# Single-residue changes in a nanobody against a spore coat protein U domain

An aspartate in one loop of the target draws together two different loops of the starting binder, forming hydrogen bonds with one and a salt bridge with the other. It belongs to an acidic site, made largely of strands and loops, on a spore coat protein U domain-containing protein from Cyanophyceae. The binder is a nanobody that meets this site with its three variable loops, CDR1, CDR2 and CDR3.

Target sequence: MLLRRFAITSAVLLGAAVVSSPAFADTVNLSGSVADTSTVTSTATPGASALSLGGEGTAAADTVAQVADLALESNSSDGVTLTAAADGLLTNGTDSLAYQVLIVADGAAAPVATDFSADNDSKNVTDFTSGAAARDLYIEYDAPDLLDPGTYTSSITVTVTDN

Starting nanobody: QVQLVETGGGLVQPGGSLRLSCTASGFDLGKLSMNWVRQAPGKGLEWLSLISHSGSTISYADSVKGRFTISRDNAKNTLYLQMNSLQPDDTAVYFCARFNIIRGRPYPSKKSHWGQGTQVTVSS

Here is the predicted structure of the unmutated complex.
């Protein structure tokens, strides 16, 4: 958080005779602020709570799922950096499934498994005209066919920071 | 070319220590959670430890907890395993890789890369 201010400093006399300056004007101090409005709102898709994990002797290899719609707003003139950060693990007790994440523009084609390379993603967003800043969050994973029963969970933290 | 190279193995006496290294080339290890696994002679793969890409999440198998320490240096594209209090049952080939962990066992994904491993032998 960085505030830009201009300060006007009056001179102070040290160790000399006191000199009274004539008062020809009073100062009216003005201030105002512009709040930083950079925000992200994530809306989980139904698929985020119903990930296909295979089961019943079936694997879920190369699975790509959209897990959130991301809405961004900002008044930053340099845009924002949008980050999706995760440990990259869906866990059920001691079992874990690795997954990777990718942010794409809203309305873009769904990515394919080979587009994923990382447990987190970061994108620069500079166009906030109507609808242009919307993004979609995807994950990719390979689930083997012999998973333990239970619920596999993870969380992805989505943040924006001004550039 | 994508490559993982494990080093630092060797012969050590019981109670000794070794530090293993795993260096990636052709990809950024700092973007991935990573595991150490080992394979003893005539046995399957055994999962040992996991570290998240940032190092914020670390876990260990019960068999090595308290004796082994996983770490990473993302600037050097390198993963480490410090192994203390080594015993003959720790004799194995050690690998770094990305795996699914099912019932305490590593299961490779299609995106897993791994190298030739490094031999650790604990013998008097």
């Amino acid at each position: 958080m960085l505030l830009r201010r201009f300060a006007i400093t009056s001179a102070v006399l040290l160790g000399a005779a006191v000199v009274s300056s004539p008062a020809f004007a009073d100062t009216v101090n003005l201030s105002g602020s512009v709040a930083d409005t950079s925000t992200v709102t994530s809306t989980a898709t139904p698929g985020a709570s119903a990930l296909s994990l295979g089961g019943e002797g079936t694997a879920a290899a190369d699975t790509v799922a959209q897990v959130a719609d991301l809405a961004l707003e900002s008044n930053s003139s340099d845009g924002v950096t949008l980050t999706a950060a995760a440990d990259g693990l869906l866990t059920n007790g001691t079992d874990s499934l690795a997954y990777q994440v990718l942010i794409v523009a809203d309305g873009a084609a769904a990515p394919v498994a080979t587009d994923f390379s990382a447990d987190n993603d970061s994108k620069n967003v500079t166009d906030f005209t109507s609808g242009a800043a919307a993004r979609d969050l995807y994950i990719e994973y390979d689930a083997p066919d012999l998973l333990d029963p239970g619920t596999y969970t993870s969380s992805i933290t989505v943040t924006v920071t001004d550039n | 070319q994508v490559q993982l190279v494990e080093t630092g193995g060797g012969l050590v006496q019981p109670g000794g220590s070794l530090r293993l290294s795993c260096t990636a080339s052709g990809f950024d290890l700092g973007k991935l959670s990573m595991n150490w696994v080992r394979q003893a002679p005539g046995k399957g793969l055994e999962w040992l430890s996991l570290i998240s890409h940032s190092g914020s999440t670390i876990s260990y198998a019960d068999s090595v907890k308290g004796r082994f320490t996983i770490s990473r240096d993302n600037a050097k594209n390198t993963l480490y395993l410090q192994m203390n209090s080594l015993q003959p049952d720790d004799t194995a080939v050690y690998f770094c890789a990305r795996f699914n962990i099912i019932r305490g066992r590593p299961y490779p994904s299609k995106k897993s890369h791994w190298g030739q491993g490094t031999q650790v032998t604990v013998s008097s």

Residues are numbered sequentially along each chain, not by an antibody convention. Every structure here is computed, and every outcome comes from comparing predicted interfaces rather than from measurement. Each variant makes one change to the incumbent, the best design so far.

## Isoleucine 101 to valine

Due to the change of isoleucine 101 to valine, the predicted interaction is reinforced. This CDR3 residue forms a backbone-to-backbone hydrogen bond with Ser96 in a target strand, and valine, which is also branched at its beta carbon and suited to an extended backbone, keeps it. Elsewhere, binder His53 comes to rest against target Asp87, but nothing at position 101 itself explains the gain. The variant becomes the incumbent.

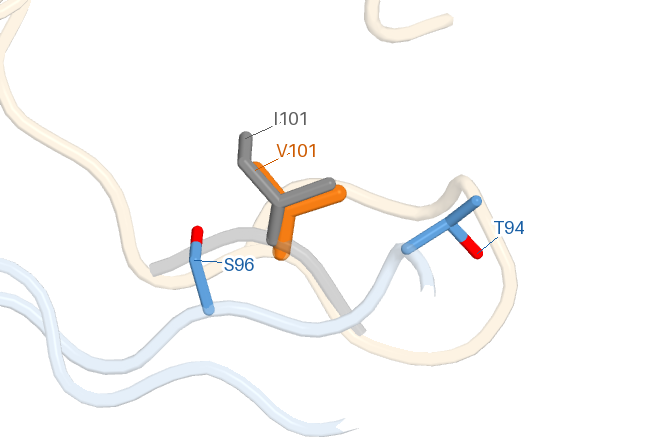
Isoleucine 101 to valine beside target Thr94 and Ser96, with the old side chain in gray, the new one in orange and target residues in blue. Throughout, dashed lines are the polar contacts of just the one model drawn; only those that persist from model to model count as bonds in the text.

## Lysine 111 to isoleucine

When introduced into the incumbent, lysine 111 to isoleucine impairs predicted binding. Lys111, in CDR3, forms a salt bridge with target Glu140 and hydrogen bonds to target Gln100 and the backbone of Ala113 and Phe116. With isoleucine, the nanobody cannot be placed reliably on the target. A shorter hydrocarbon side chain offers neither charge nor hydrogen bond donors, which probably leaves this cluster of oxygen atoms without a partner. Lys111 stays.

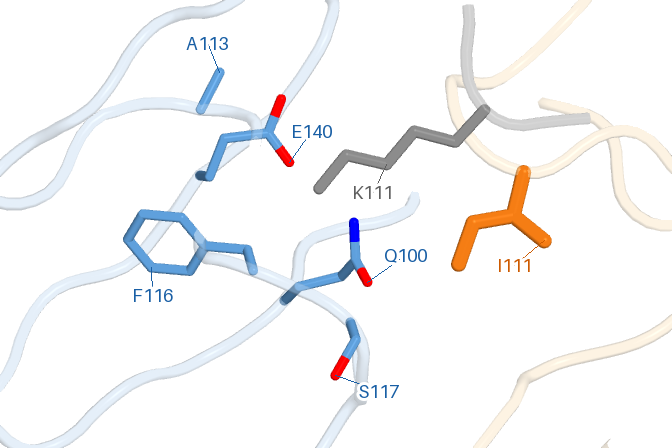
Lysine 111 to isoleucine, with target Gln100, Ala113, Phe116, Ser117 and Glu140.

## Glycine 30 to glutamine

Introduced into CDR1, glycine 30 to glutamine is a neutral change for modelled binding. Neither residue makes a lasting contact with the target, so the added side chain presumably finds nothing to grip and nothing to obstruct. The incumbent keeps its glycine.

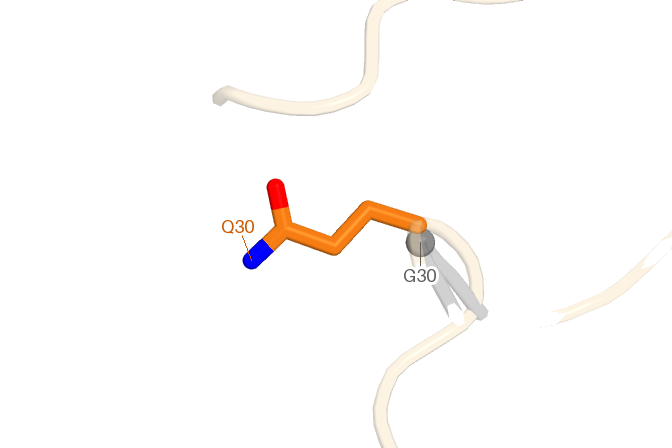
Glycine 30 to glutamine, with no target residue near enough to be drawn.

## Serine 56 to asparagine

By the prediction, serine 56 to asparagine appears to be neutral. Ser56, in CDR2, only grazes target Asp87, and asparagine has no consistent contact at all. So marginal a touch seems to contribute little, and the change is not carried forward.

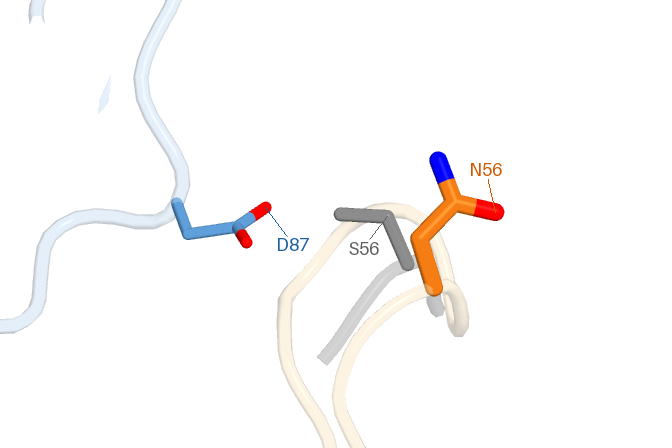
Serine 56 to asparagine, near target Asp87.

## Serine 52 to isoleucine

Carrying serine 52 to isoleucine, the binder is expected to attach with about equal firmness. Both side chains lie against target Asp87, but the neighbouring contacts shift. Binder His53 no longer rests on Asp87 and binder Thr57 loses its hydrogen bond to it, while binder Ser33 gains one to its backbone. The losses and the gain may roughly cancel. Ser52 remains in CDR2.

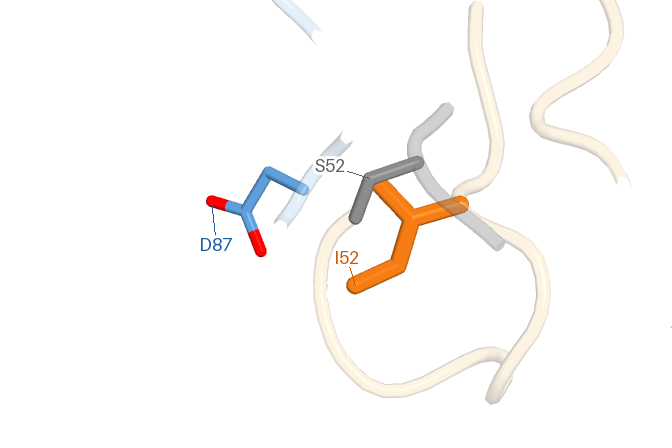
Serine 52 to isoleucine, beside target Asp87.

## Isoleucine 102 to valine

With isoleucine 102 changed to valine, the computed interaction is undermined. Ile102, in CDR3, sits against target Asp95 and Leu147, whereas valine, one carbon smaller, merely brushes these and target Pro144 and Leu146. Farther along the loop, binder Ser109 loses its contact with target Asp142, and binder Lys110 loses its backbone hydrogen bond to the same residue. In this background, looser packing may unsettle the rest of CDR3. Ile102 is retained.

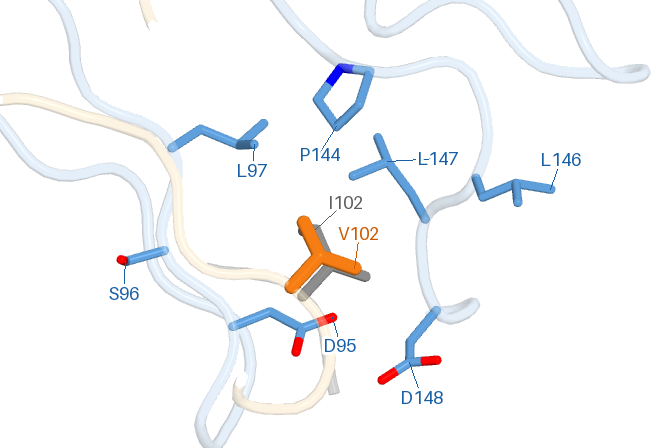
Isoleucine 102 to valine, among target residues including Asp95, Pro144, Leu146 and Leu147.

## Phenylalanine 99 to leucine

When introduced into CDR3, phenylalanine 99 to leucine improves predicted binding. Either residue makes only a glancing contact with target Ala98, so the contacts do not explain the result. A smaller hydrophobic side chain might let the loop settle more comfortably, though that is conjecture. Leu99 joins Val101 in the new incumbent.

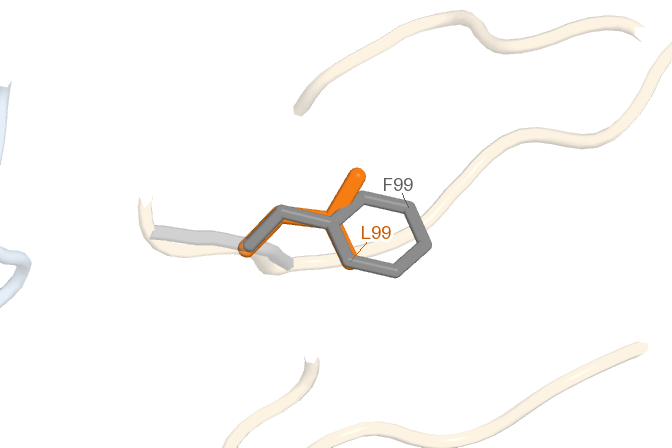
Phenylalanine 99 to leucine, with no target residue close enough to appear.

## Histidine 53 to serine

Introduced into CDR2, histidine 53 to serine makes little difference to modelled binding. His53 hydrogen bonds to target Asn120 and the backbone of Ala86, and leans on target Asp87 and Asp119. Serine keeps the Ala86 bond and the Asp119 contact, adds a hydrogen bond to Asp119, and gives up the rest.

Elsewhere, binder Ser52 and Ser54 gain hydrogen bonds to target Asp87, and binder Arg103 gains one to the backbone of target Leu146. Binder Arg98, however, loses its salt bridge with target Asp119 and its bond to the backbone of target Tyr99. One polar network apparently replaces another of similar worth, and the incumbent keeps His53.

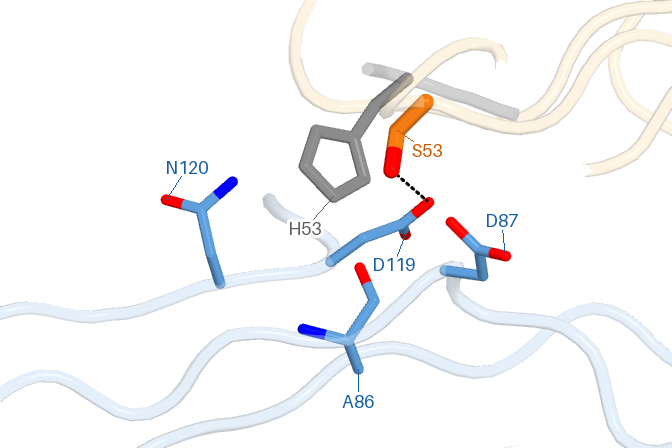
Histidine 53 to serine, with target Ala86, Asp87, Asp119 and Asn120.

## Arginine 103 to histidine

As computed, arginine 103 to histidine appears to be neutral. Arg103, in CDR3, lies along target Asp148 and forms a salt bridge with it, while its backbone hydrogen bonds to target Asp95. Histidine preserves the packing and the backbone bond and substitutes a hydrogen bond for the salt bridge, although binder Ser33 loses contact with target Leu89. A polar partner for Asp148 may therefore serve as well as a charged one. Arg103 stays.

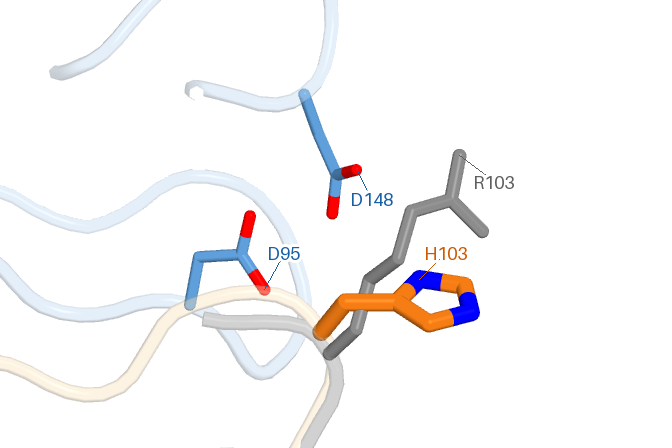
Arginine 103 to histidine, beside target Asp95 and Asp148.

## Leucine 32 to glutamine

Carrying leucine 32 to glutamine, the binder is predicted to attach more firmly. Leu32, in CDR1, lightly touches target Gln100, Ser117, Ala118 and Asp119, and glutamine skims only Asp119. Binder Arg98 also loses its salt bridge with target Asp119 and its hydrogen bond to the backbone of target Tyr99, so the contacts do not account for the improvement. An amide may simply suit these largely polar surroundings better than a hydrocarbon does. The incumbent now carries Gln32, Leu99 and Val101.

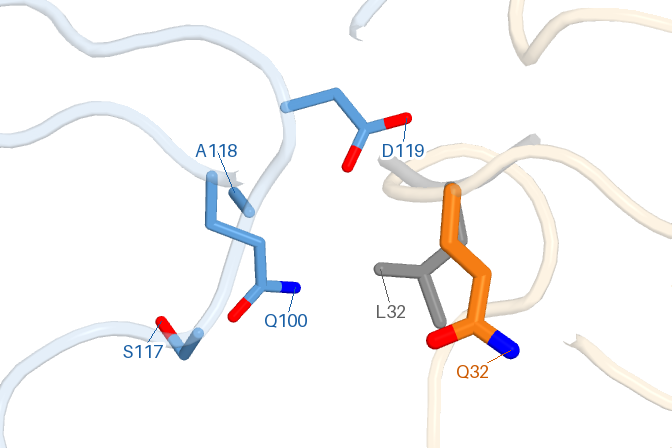
Leucine 32 to glutamine, with target Gln100, Ser117, Ala118 and Asp119.

## Isoleucine 102 to valine, alongside Gln32 and Leu99

With isoleucine 102 changed to valine in this incumbent, the predicted interaction is essentially undisturbed. Valine gives up isoleucine's contact with target Asp95 but stays seated on target Leu147, and this time no contacts with target Asp142 are lost. The cost of the smaller side chain seems to depend on whether the surrounding loop holds its place. With nothing gained, Ile102 remains.

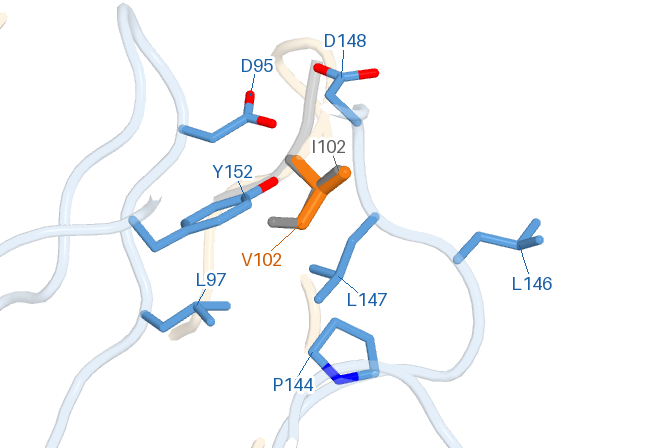
Isoleucine 102 to valine, among target residues including Asp95, Leu97, Leu147 and Tyr152.

## Asparagine 100 to tyrosine

When introduced into CDR3, asparagine 100 to tyrosine severely impairs predicted binding. Asn100 fits against target Leu97 and Pro144 and hydrogen bonds to the backbone of target Ala98 and Asp142, linking two separate stretches of the chain. The tyrosine variant yields no dependable model of the complex. Its ring is probably too large for the space, and its hydroxyl is unlikely to reproduce the bridging geometry of a compact amide. Asn100 is kept.

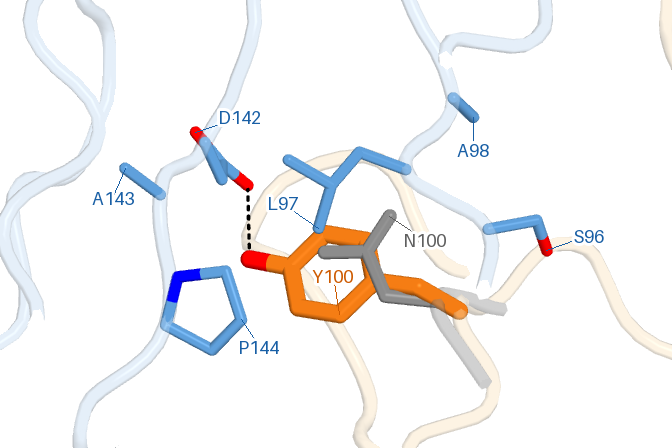
Asparagine 100 to tyrosine, with target Ser96, Leu97, Ala98, Asp142, Ala143 and Pro144.

## Lysine 110 to phenylalanine

Introduced into the incumbent, lysine 110 to phenylalanine is a neutral change for computed binding. Lys110, in CDR3, rests on target Asp62 and forms a salt bridge with it, and its backbone bonds to target Asp142. Phenylalanine loses both polar links but lies against target Asp62 and Ala113, while binder Arg98 regains its salt bridge with target Asp119. These gains plausibly offset the losses. The incumbent keeps Lys110.

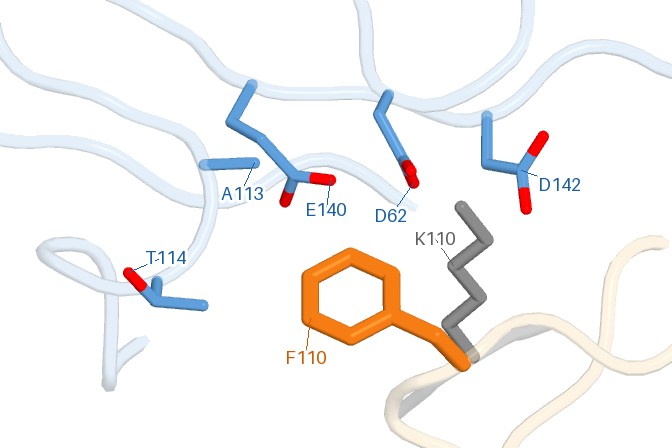
Lysine 110 to phenylalanine, with target Asp62, Ala113, Thr114, Glu140 and Asp142.

## Lysine 31 to glutamine

In the prediction, lysine 31 to glutamine appears to leave binding much as it was. Both residues contact target Ala118 and form a backbone-to-backbone hydrogen bond with target Asp119, which suggests that this CDR1 position does not need a charge. The salt bridge from binder Arg98 to target Asp119 returns here too, without evident benefit. Lys31 stays.

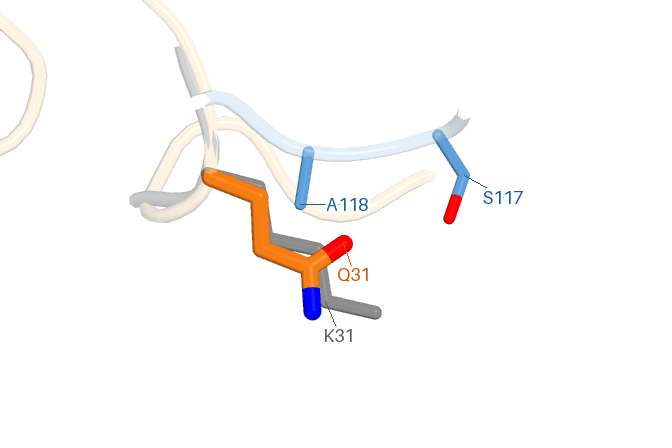
Lysine 31 to glutamine, beside target Ser117 and Ala118.

## Valine 101 to isoleucine

Carrying valine 101 to isoleucine, which restores the starting residue, the binder is expected to attach about as firmly as the incumbent. The backbone hydrogen bond with target Ser96 again persists. Valine's earlier advantage may thus depend on the surrounding sequence, or partly reflect variation between predictions. Val101 is retained.

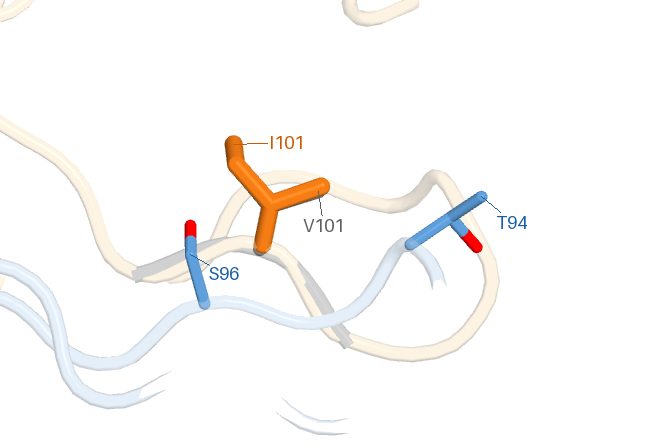
Valine 101 to isoleucine, beside target Thr94 and Ser96.

## The resulting design

The best design combines leucine 32 to glutamine, phenylalanine 99 to leucine and isoleucine 101 to valine. Its predicted binding is far better than that of the starting nanobody, and its interface is modelled with moderate confidence.

Final nanobody: QVQLVETGGGLVQPGGSLRLSCTASGFDLGKQSMNWVRQAPGKGLEWLSLISHSGSTISYADSVKGRFTISRDNAKNTLYLQMNSLQPDDTAVYFCARLNVIRGRPYPSKKSHWGQGTQVTVSS

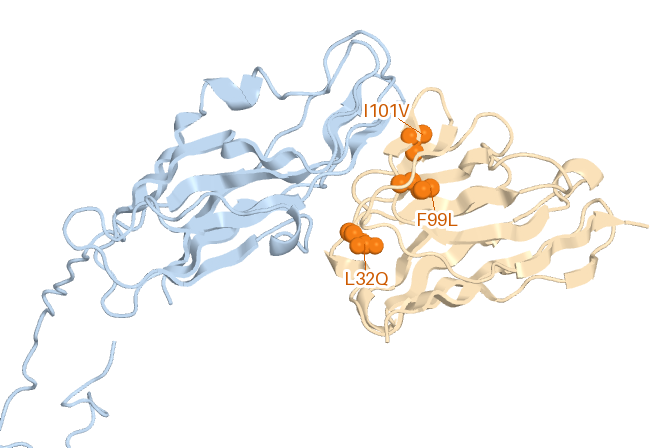
The whole final complex, with the target in pale blue, the binder in pale orange and the side chains that differ from the start as orange spheres.

## What this target wants from a binder

The predictions favor an interface carried by CDR3. They call for a compact amide at binder position 100, bridging the backbone of target Ala98 and Asp142, and a long, positively charged hydrogen bond donor at 111, reaching target Gln100, Ala113 and Phe116. A bulky aromatic at 100 and a branched hydrocarbon at 111 are the changes to avoid, although only one replacement is tested at each. Position 101 pairs its backbone with target Ser96 as either valine or isoleucine. Position 102 needs enough hydrophobic reach to meet target Leu147, and isoleucine supplies it more dependably than valine.

Around this core, binder positions 31, 52, 53, 103 and 110 touch the target yet each tolerates a quite different side chain, as do the peripheral positions 30 and 56. Acidic as the site is, the salt bridges to target Asp62, Asp119 and Asp148 each appear replaceable or dispensable. Where the binder scarcely meets the target, the choice of side chain can still matter: the predictions favor polar glutamine over leucine at 32, and aliphatic leucine over phenylalanine at 99.